# Reading the interface of a minibinder for a BYS1 domain protein

The target is a BYS1 domain protein from leotiomyceta.

Target sequence: MHITTTLLTTASALLILPTLTAAAAGNAVVTNNCNTPIYLWSVGGSVGPRQTIAPGASYTEALHYDPASGGVALKITKTPDGLYDGSPQLNYAYTLDGAKTWYDLSSVFGDAFAGSVLSVKPSDTSCAKICWPNGVNPGGSQVKTCQAGSSEVLTVCAAAC

Starting binder sequence: MKRKVFSDEELEELLRRFDEEFYERFGDIIEKGEDPSSFRARLKRVSFVMTGKILIEDNKKQQ

Co-folded model of the target and the binder:
Amino acid sequence: MHITTTLLTTASALLILPTLTAAAAGNAVVTNNCNTPIYLWSVGGSVGPRQTIAPGASYTEALHYDPASGGVALKITKTPDGLYDGSPQLNYAYTLDGAKTWYDLSSVFGDAFAGSVLSVKPSDTSCAKICWPNGVNPGGSQVKTCQAGSSEVLTVCAAAC
Amino acid sequence: MKRKVFSDEELEELLRRFDEEFYERFGDIIEKGEDPSSFRARLKRVSFVMTGKILIEDNKKQQ
Repeated sequence: MHITTTLLTTASALLILPTLTAAAAGNAVVTNNCNTPIYLWSVGGSVGPRQTIAPGASYTEALHYDPASGGVALKITKTPDGLYDGSPQLNYAYTLDGAKTWYDLSSVFGDAFAGSVLSVKPSDTSCAKICWPNGVNPGGSQVKTCQAGSSEVLTVCAAAC
Repeated sequence: MKRKVFSDEELEELLRRFDEEFYERFGDIIEKGEDPSSFRARLKRVSFVMTGKILIEDNKKQQ
């Protein structure tokens, strides 16, 4: 008397455990389309080293949240000591808020790029650009938001917004 | 290269200009009582408040 064992072929279900990973953030990028160097400091709870951005070059950092200050300002000047000497400064600020990035453009002590185009373009084209066609704040709030995976690209001396 | 050292008068005038620019950009936030922990307020703080702090601290260091 043969006992017929029904072979239940349990294909080992590969347990794909979802890996809880932080959403990959985009980058903050500063592209220098001017004919002269520009100078950049990444400022959060502390002041980063001076970055010199040659004509045609870019500076890149990962978008992040700074717990000491709550945000980051990329402070940009046309003079090598412009952070410290009362020169006009362009402030390209951002913060990462879990699934969202907040970004802003402002100036202090004058308009370092007056007469040229400033643009902040998200790589996610559904998000709002910042466009200063004359290098000065055109009025109103410049604060925008996008999904955290979008890179936010400031171009100084841009050809167009 | 040695950075500019501001006299007390020069630094006071620079900080007065900073306060005027701050009010121009944040006056409506102050009047409306916006939450200072909001991400919009945080961005304005790092843009403007840190500018003033950096100048004061560096000027003391250069003296």

All structures and binding outcomes here are a computer model's predictions, not measurements.

## The helices against the target's strands

Each variant is compared with its parent, the best design so far. In the starting binder, Val46 rests on target Gly71, Val72 and Ala73, while Thr51 hydrogen-bonds to target Lys75 and touches Val108 and Phe109. Does binding rise with asparagine in place of Val46 and lysine in place of Thr51?

No, predicted binding falls sharply, and the model cannot place the binder reliably. A polar amide may suit the nonpolar patch poorly, and lysine may repel target Lys75, but the two effects cannot be separated.

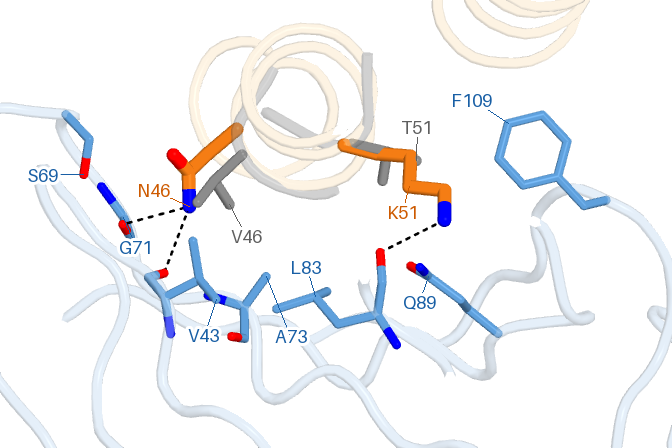
Binder Asn46 and Lys51 near target Gly71, Ala73 and Phe109, with old side chains gray, new ones orange and target residues blue. The close-ups each come from a single predicted structure, whose polar contacts are dashed; the description keeps to bonds found in a majority of the models.

Binder Glu21 touches target Val108 and hydrogen-bonds to the backbone of Phe109, while binder Phe48 lies across target Ser106, Ser107 and Val108. What follows from aspartate in place of Glu21 and tyrosine in place of Phe48?

Modelled binding becomes weaker, with no dependable structure to inspect. The shorter acid may fall short of its partner, or the added hydroxyl may be awkward to bury.

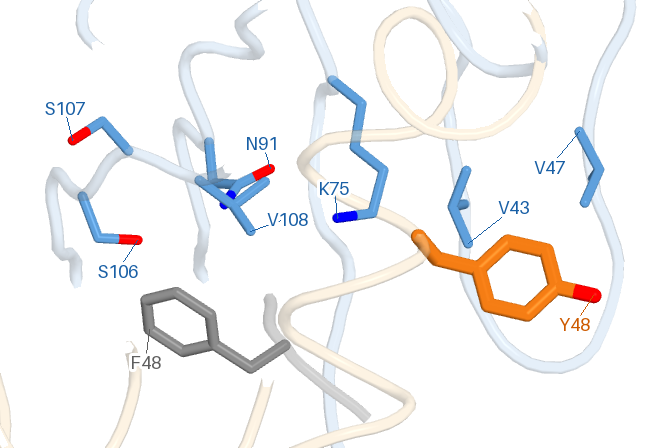
Tyrosine in place of binder Phe48, overlaid on the parent's pose, near target Ser106, Ser107 and Val108.

Binder Ile54 nestles among target Val43, Val47, Leu83 and Tyr84. How does a variant with tryptophan in place of Ile54 fare?

Its predicted binding is impaired, and its position on the target is uncertain. Tryptophan's double ring is probably too bulky for this hydrophobic cluster.

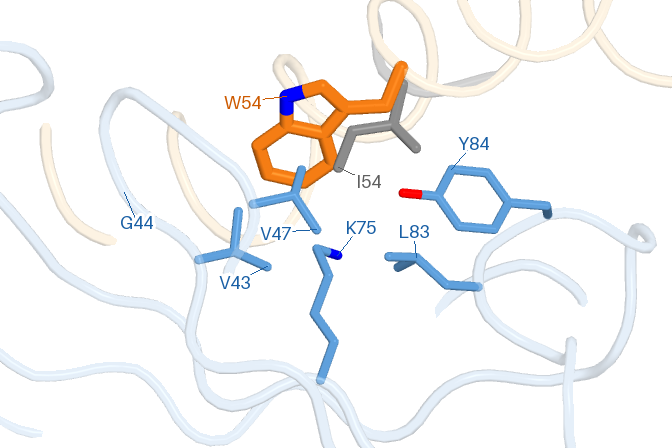
Tryptophan in place of binder Ile54, among target Val43, Val47, Leu83 and Tyr84.

Binder Arg17, in the first helix, only grazes target Phe109, while binder Val46, in the second, covers target Gly71 to Ala73. Does binding rise with tryptophan in place of Arg17 and lysine in place of Val46?

No, computed binding drops steeply, and no trustworthy pose emerges. A long, charged side chain on valine's small patch is a plausible cause, though the tryptophan may contribute.

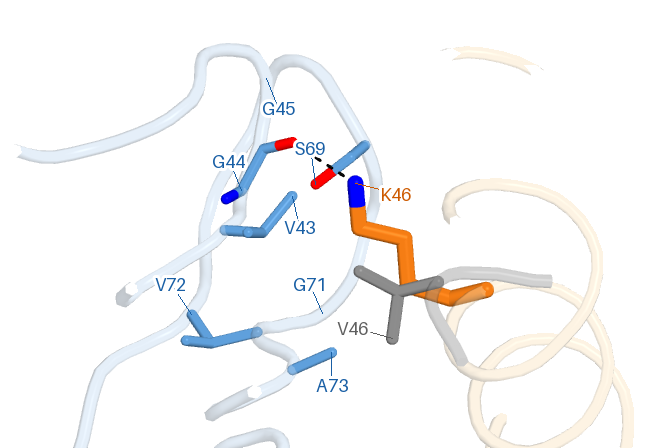
Lysine in place of binder Val46, near target Gly71, Val72 and Ala73.

Binder Ser47 touches target Asn91 and makes a backbone hydrogen bond to target Lys75. What happens with alanine in place of both Ser47 and Glu21, the binder residue beside target Val108 and Phe109?

Predicted binding is about the same, so the parent stays. Ala21 makes no lasting contact and binder Arg25 loses its hydrogen bond to target Ser107, while Ala47 has backbone bonds to both Lys75 and Asn91. The serine hydroxyl seems dispensable, as backbone bonding would suggest.

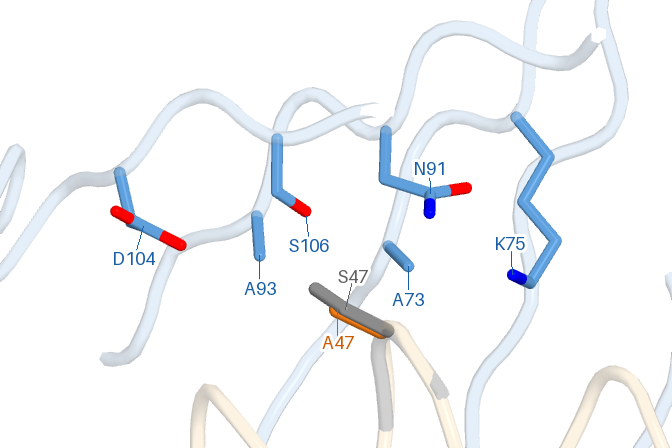
Alanine in place of binder Ser47, near target Lys75 and Asn91.

Binder Leu43 sits on target Ala93 to Thr95 and Trp102 to Asp104, a helical turn from where binder Val46 meets target Gly71 to Ala73. How does binding respond to lysine in place of Leu43 and glutamate in place of Val46?

It is impaired in the model, which settles on no reliable arrangement. Both mutations put charges where hydrocarbon lay against the target, and stripping water from those charges is likely to be costly.

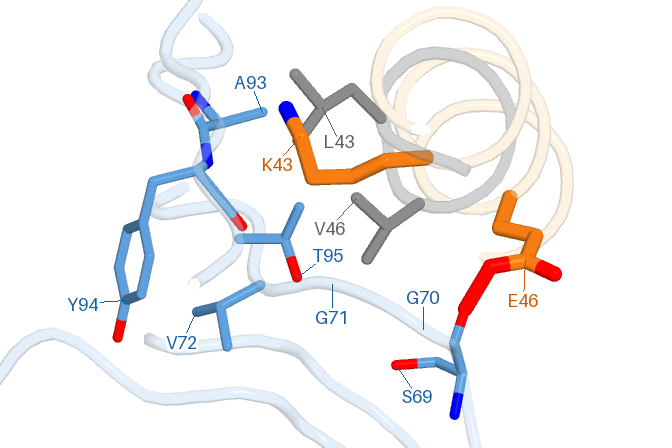
Binder Lys43 and Glu46 replacing leucine and valine, near target Val72, Ala93 and Thr95.

## The ends of the second helix

Binder Phe39 leans on target Thr95, Asp97 and Trp102, and binder Glu21 still bonds to the backbone of target Phe109. Does binding rise with proline in place of Phe39 and alanine in place of Glu21?

Yes, predicted binding rises, and this variant becomes the parent. Pro39 keeps the Asp97 and Trp102 contacts, while Ala21 has no steady partner. Binder Arg42 gains a salt bridge to target Asp97, and binder Val46 a backbone hydrogen bond to target Lys75. Proline often suits the start of a helix and may settle this one, although neither mutation is tested alone.

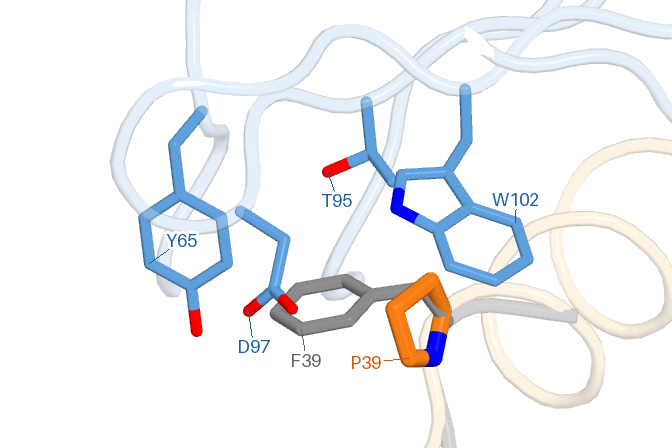
Proline in place of binder Phe39, near target Thr95, Asp97 and Trp102.

Binder Arg40 now just brushes target Trp102, Ser141 and Val143, and binder Asp58 touches target Tyr84. What comes of alanine in place of Arg40 and glutamate in place of Asp58?

Computed binding is essentially unchanged, and neither mutation is kept. Ala40 rests on Val143 and Glu58 still reaches Tyr84, suggesting that these positions allow some variation in length.

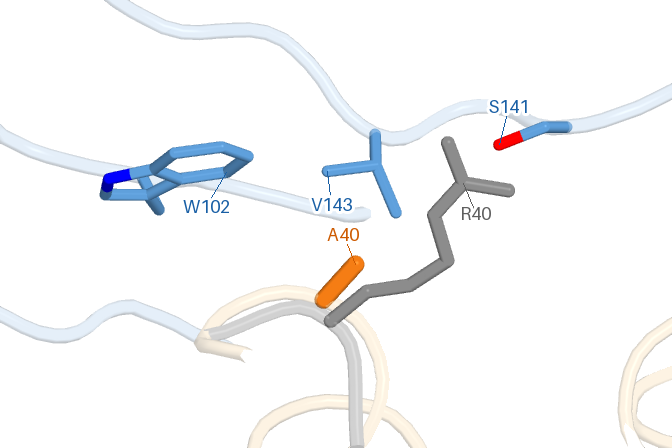
Alanine in place of binder Arg40, near target Trp102, Ser141 and Val143.

With binder Pro39 on target Asp97 and Trp102, and binder Val46 on target Gly71 to Ala73, how do isoleucine in place of Pro39 and alanine in place of Val46 fare?

They impair predicted binding. Ile39 keeps proline's partners, but Ala46 loses target Ala73 and the backbone bond to Lys75. Alanine may be too small to fill the site, and giving up proline's rigidity may also matter.

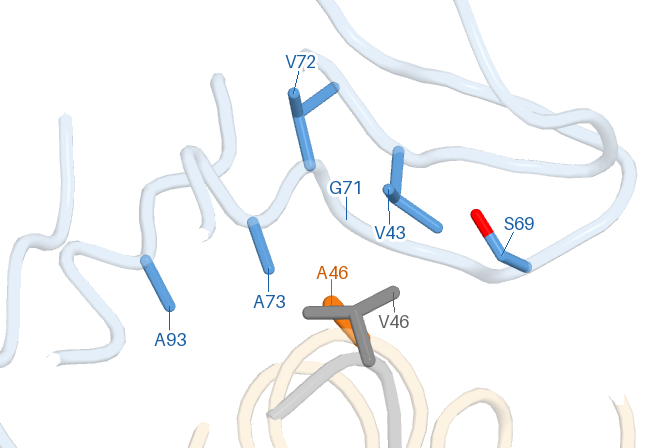
Alanine in place of binder Val46, near target Gly71, Val72 and Ala73.

## The opening loop and first helix

Phe6, in the binder's opening loop, lies against target Asp85. Does binding rise with histidine in place of Phe6?

No, it stays roughly flat in the model, and the parent is retained. His6 hydrogen-bonds to the backbone of target Tyr84, and binder Arg17 to that of target Gly86, while binder Leu14 loses its contacts. These gains and losses may cancel.

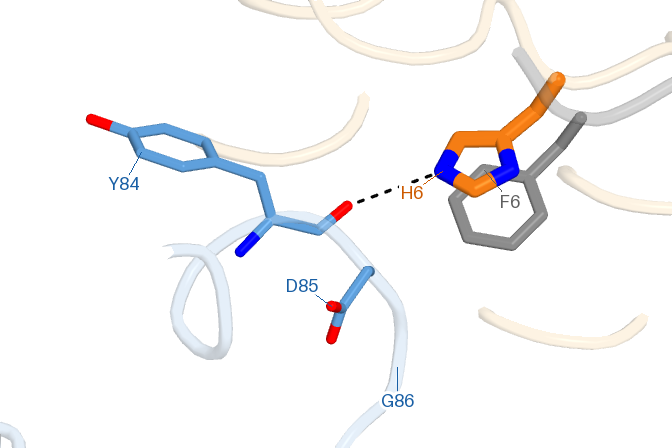
Histidine in place of binder Phe6, near target Tyr84, Asp85 and Gly86.

In the parent, Leu14 touches target Gly86 and Phe109. Binder Arg25 forms a salt bridge with target Asp104, bonds to the Leu105 backbone and touches Ser106. What follows from methionine in place of Leu14 and histidine in place of Arg25?

Predicted binding becomes stronger, and both mutations carry forward. Met14 keeps Phe109, while His25 only skims target Ser106, Ser107 and Asn137. Binder Lys44 takes over the Asp104 salt bridge, and binder Arg42 bonds to the backbone of target Gly70. The mutated residues' own contacts do not explain the gain, which may come from this rearrangement.

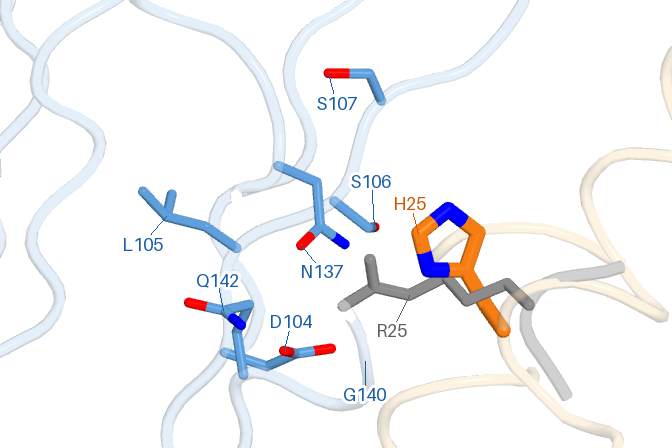
Histidine in place of binder Arg25, near target Asp104, Ser106, Ser107 and Asn137.

## Along the second helix

Binder Lys44 now pairs with target Asp104, and binder Val46 still covers target Gly71 to Ala73. How does binding respond to tyrosine in place of Lys44 and serine in place of Val46?

Modelled binding is impaired. Tyr44 finds no stable partner, and Ser46, like alanine before it, loses target Ala73 and the bond to Lys75. The missing salt bridge, the smaller polar side chain or both could be responsible.

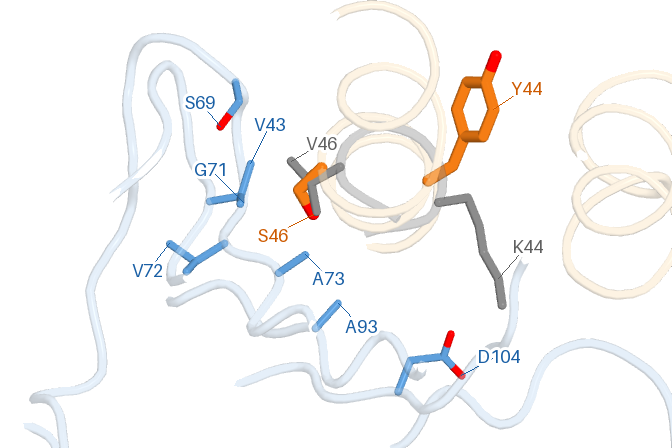
Binder Tyr44 and Ser46 replacing lysine and valine, near target Val72, Ala73 and Asp104.

Binder Ser47 has backbone bonds to target Lys75 and Asn91, and binder Ile54 remains among target Val43, Val47, Leu83 and Tyr84. Does binding rise with threonine in place of Ser47 and phenylalanine in place of Ile54?

No, predicted binding stays about level, and the parent stands. Thr47 keeps the Lys75 bond, while Phe54 holds both valines but trades Leu83 and Tyr84 for target Ser46. A single ring seems able to shift and fit where tryptophan may not.

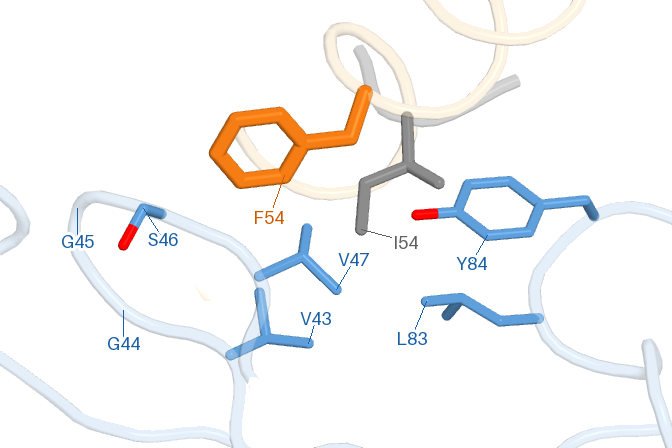
Phenylalanine in place of binder Ile54, near target Val43, Ser46 and Val47.

Binder Pro39 touches target Asp97 and Trp102, while binder Arg42 contacts target Tyr65 and Gly70 and pairs with Asp97. What is the effect of glutamate in place of Pro39 and glutamine in place of Arg42?

Computed binding becomes weaker. Glu39 touches target Thr95, Asp97 and Trp102, bringing its negative charge close to that of Asp97, and Gln42 keeps only Gly70. Repulsion and the lost salt bridge are both possible causes.

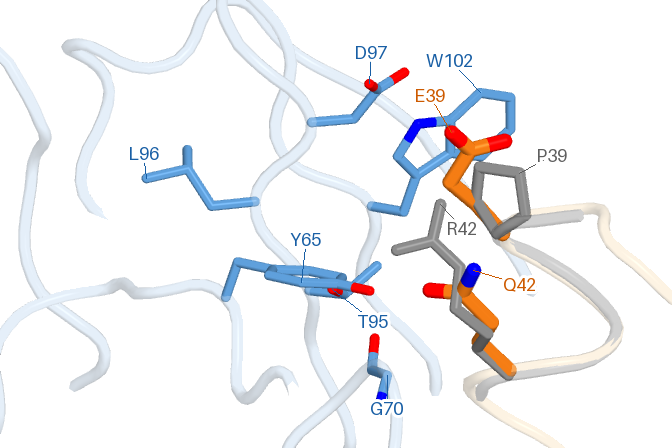
Binder Glu39 and Gln42 replacing proline and arginine, near target Gly70, Asp97 and Trp102.

How does the binder fare with only glutamine in place of Arg42, the partner of target Tyr65, Gly70 and Asp97?

Predicted binding is about unchanged, and the mutation is not kept. Gln42 again touches only Gly70, so the salt bridge appears dispensable. The previous loss therefore points to Glu39, perhaps through repulsion or the removal of proline.

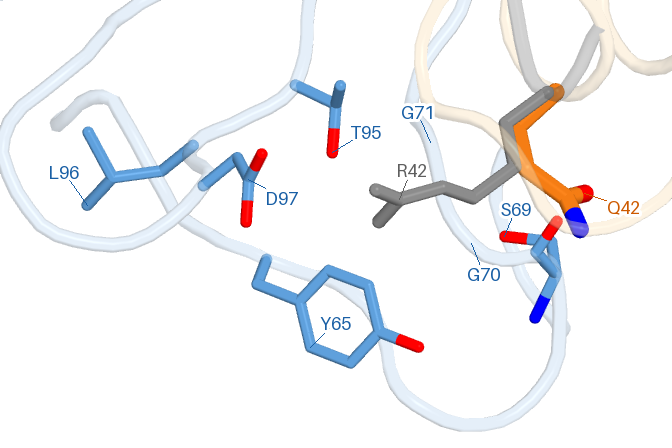
Glutamine in place of binder Arg42, near target Tyr65, Gly70 and Asp97.

## The binder's N-terminal side

Phe18, in the binder's first helix, makes only glancing contact with target Val108 in this parent. Does binding rise with valine in place of Phe18?

Yes, predicted binding rises greatly, and the variant becomes the parent. Val18 sits against both Val108 and Phe109 of the target. Binder His25 gains contacts with target Ser107 and Trp132, including a hydrogen bond to the Ser107 backbone. The smaller side chain probably lets the helix seat more closely.

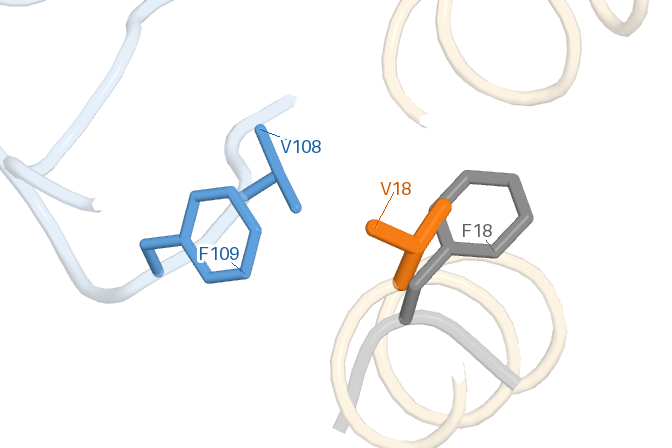
Valine in place of binder Phe18, beside target Val108 and Phe109.

Binder Phe6 still rests on target Asp85. What consequence does asparagine in place of Phe6 have?

Modelled binding becomes much weaker. Asn6 holds no steady contact, binder Arg3 loses its salt bridge to target Asp81, and binder His25 no longer presses against target Ser107 and Trp132. Since histidine is tolerated in an earlier parent, a ring here may help anchor the loop.

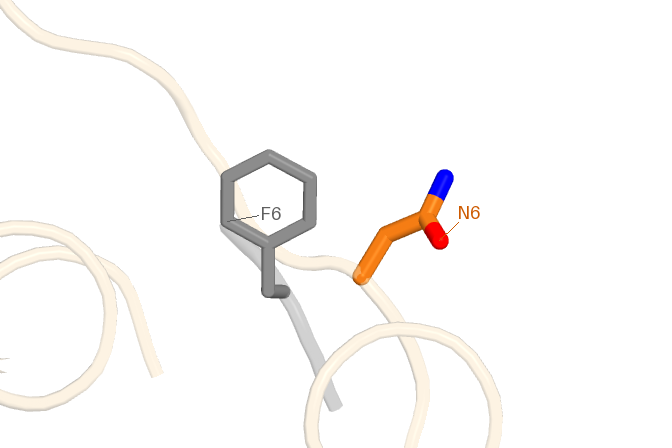
Asparagine in place of binder Phe6, with the parent overlaid on the variant's pose.

## The whole interface

The best design combines Met14, Val18, Ala21, His25 and Pro39, and is predicted to bind far better than the start, with a confidently modelled interface.

Final binder sequence: MKRKVFSDEELEEMLRRVDEAFYEHFGDIIEKGEDPSSPRARLKRVSFVMTGKILIEDNKKQQ

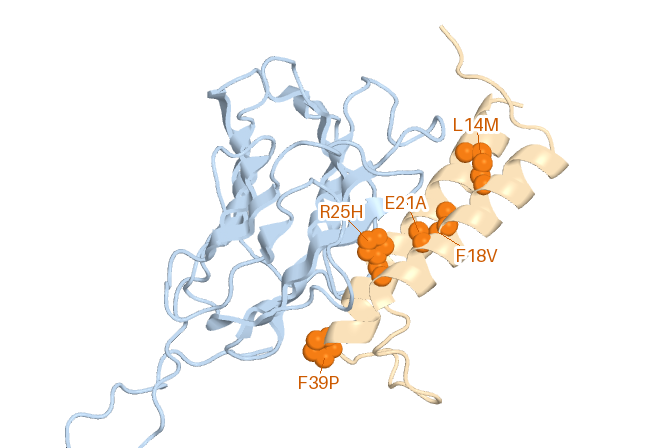
The final complex, with the target pale blue, the binder pale orange and side chains that differ from the start as orange spheres.

The predictions favor a second helix that lays moderately sized hydrophobic side chains on the target: Leu43 on target Ala93 to Thr95 and Trp102, Val46 on target Gly71 to Ala73, and Ile54 among target Val43, Val47, Leu83 and Tyr84. Binder Val46, Ser47 and Thr51 also hydrogen-bond to target Lys75. Every variant replacing Val46 fares worse, though each carries a second mutation.

Elsewhere on the binder, they favor a ring at position 6 and, most clearly, a compact valine at 18 against target Val108 and Phe109. Pro39 with Ala21, and Met14 with His25, are supported as pairs. Positions 40, 42, 47 and 58 appear more forgiving.

The predictions argue against charges at binder positions 43, 46 and 51, a smaller or polar residue at 46, and an acid at 39 beside target Asp97. They also disfavor tryptophan at 54, asparagine at 6, and Asp21 combined with Tyr48. On this target, a close fit seems to count for more than a large side chain.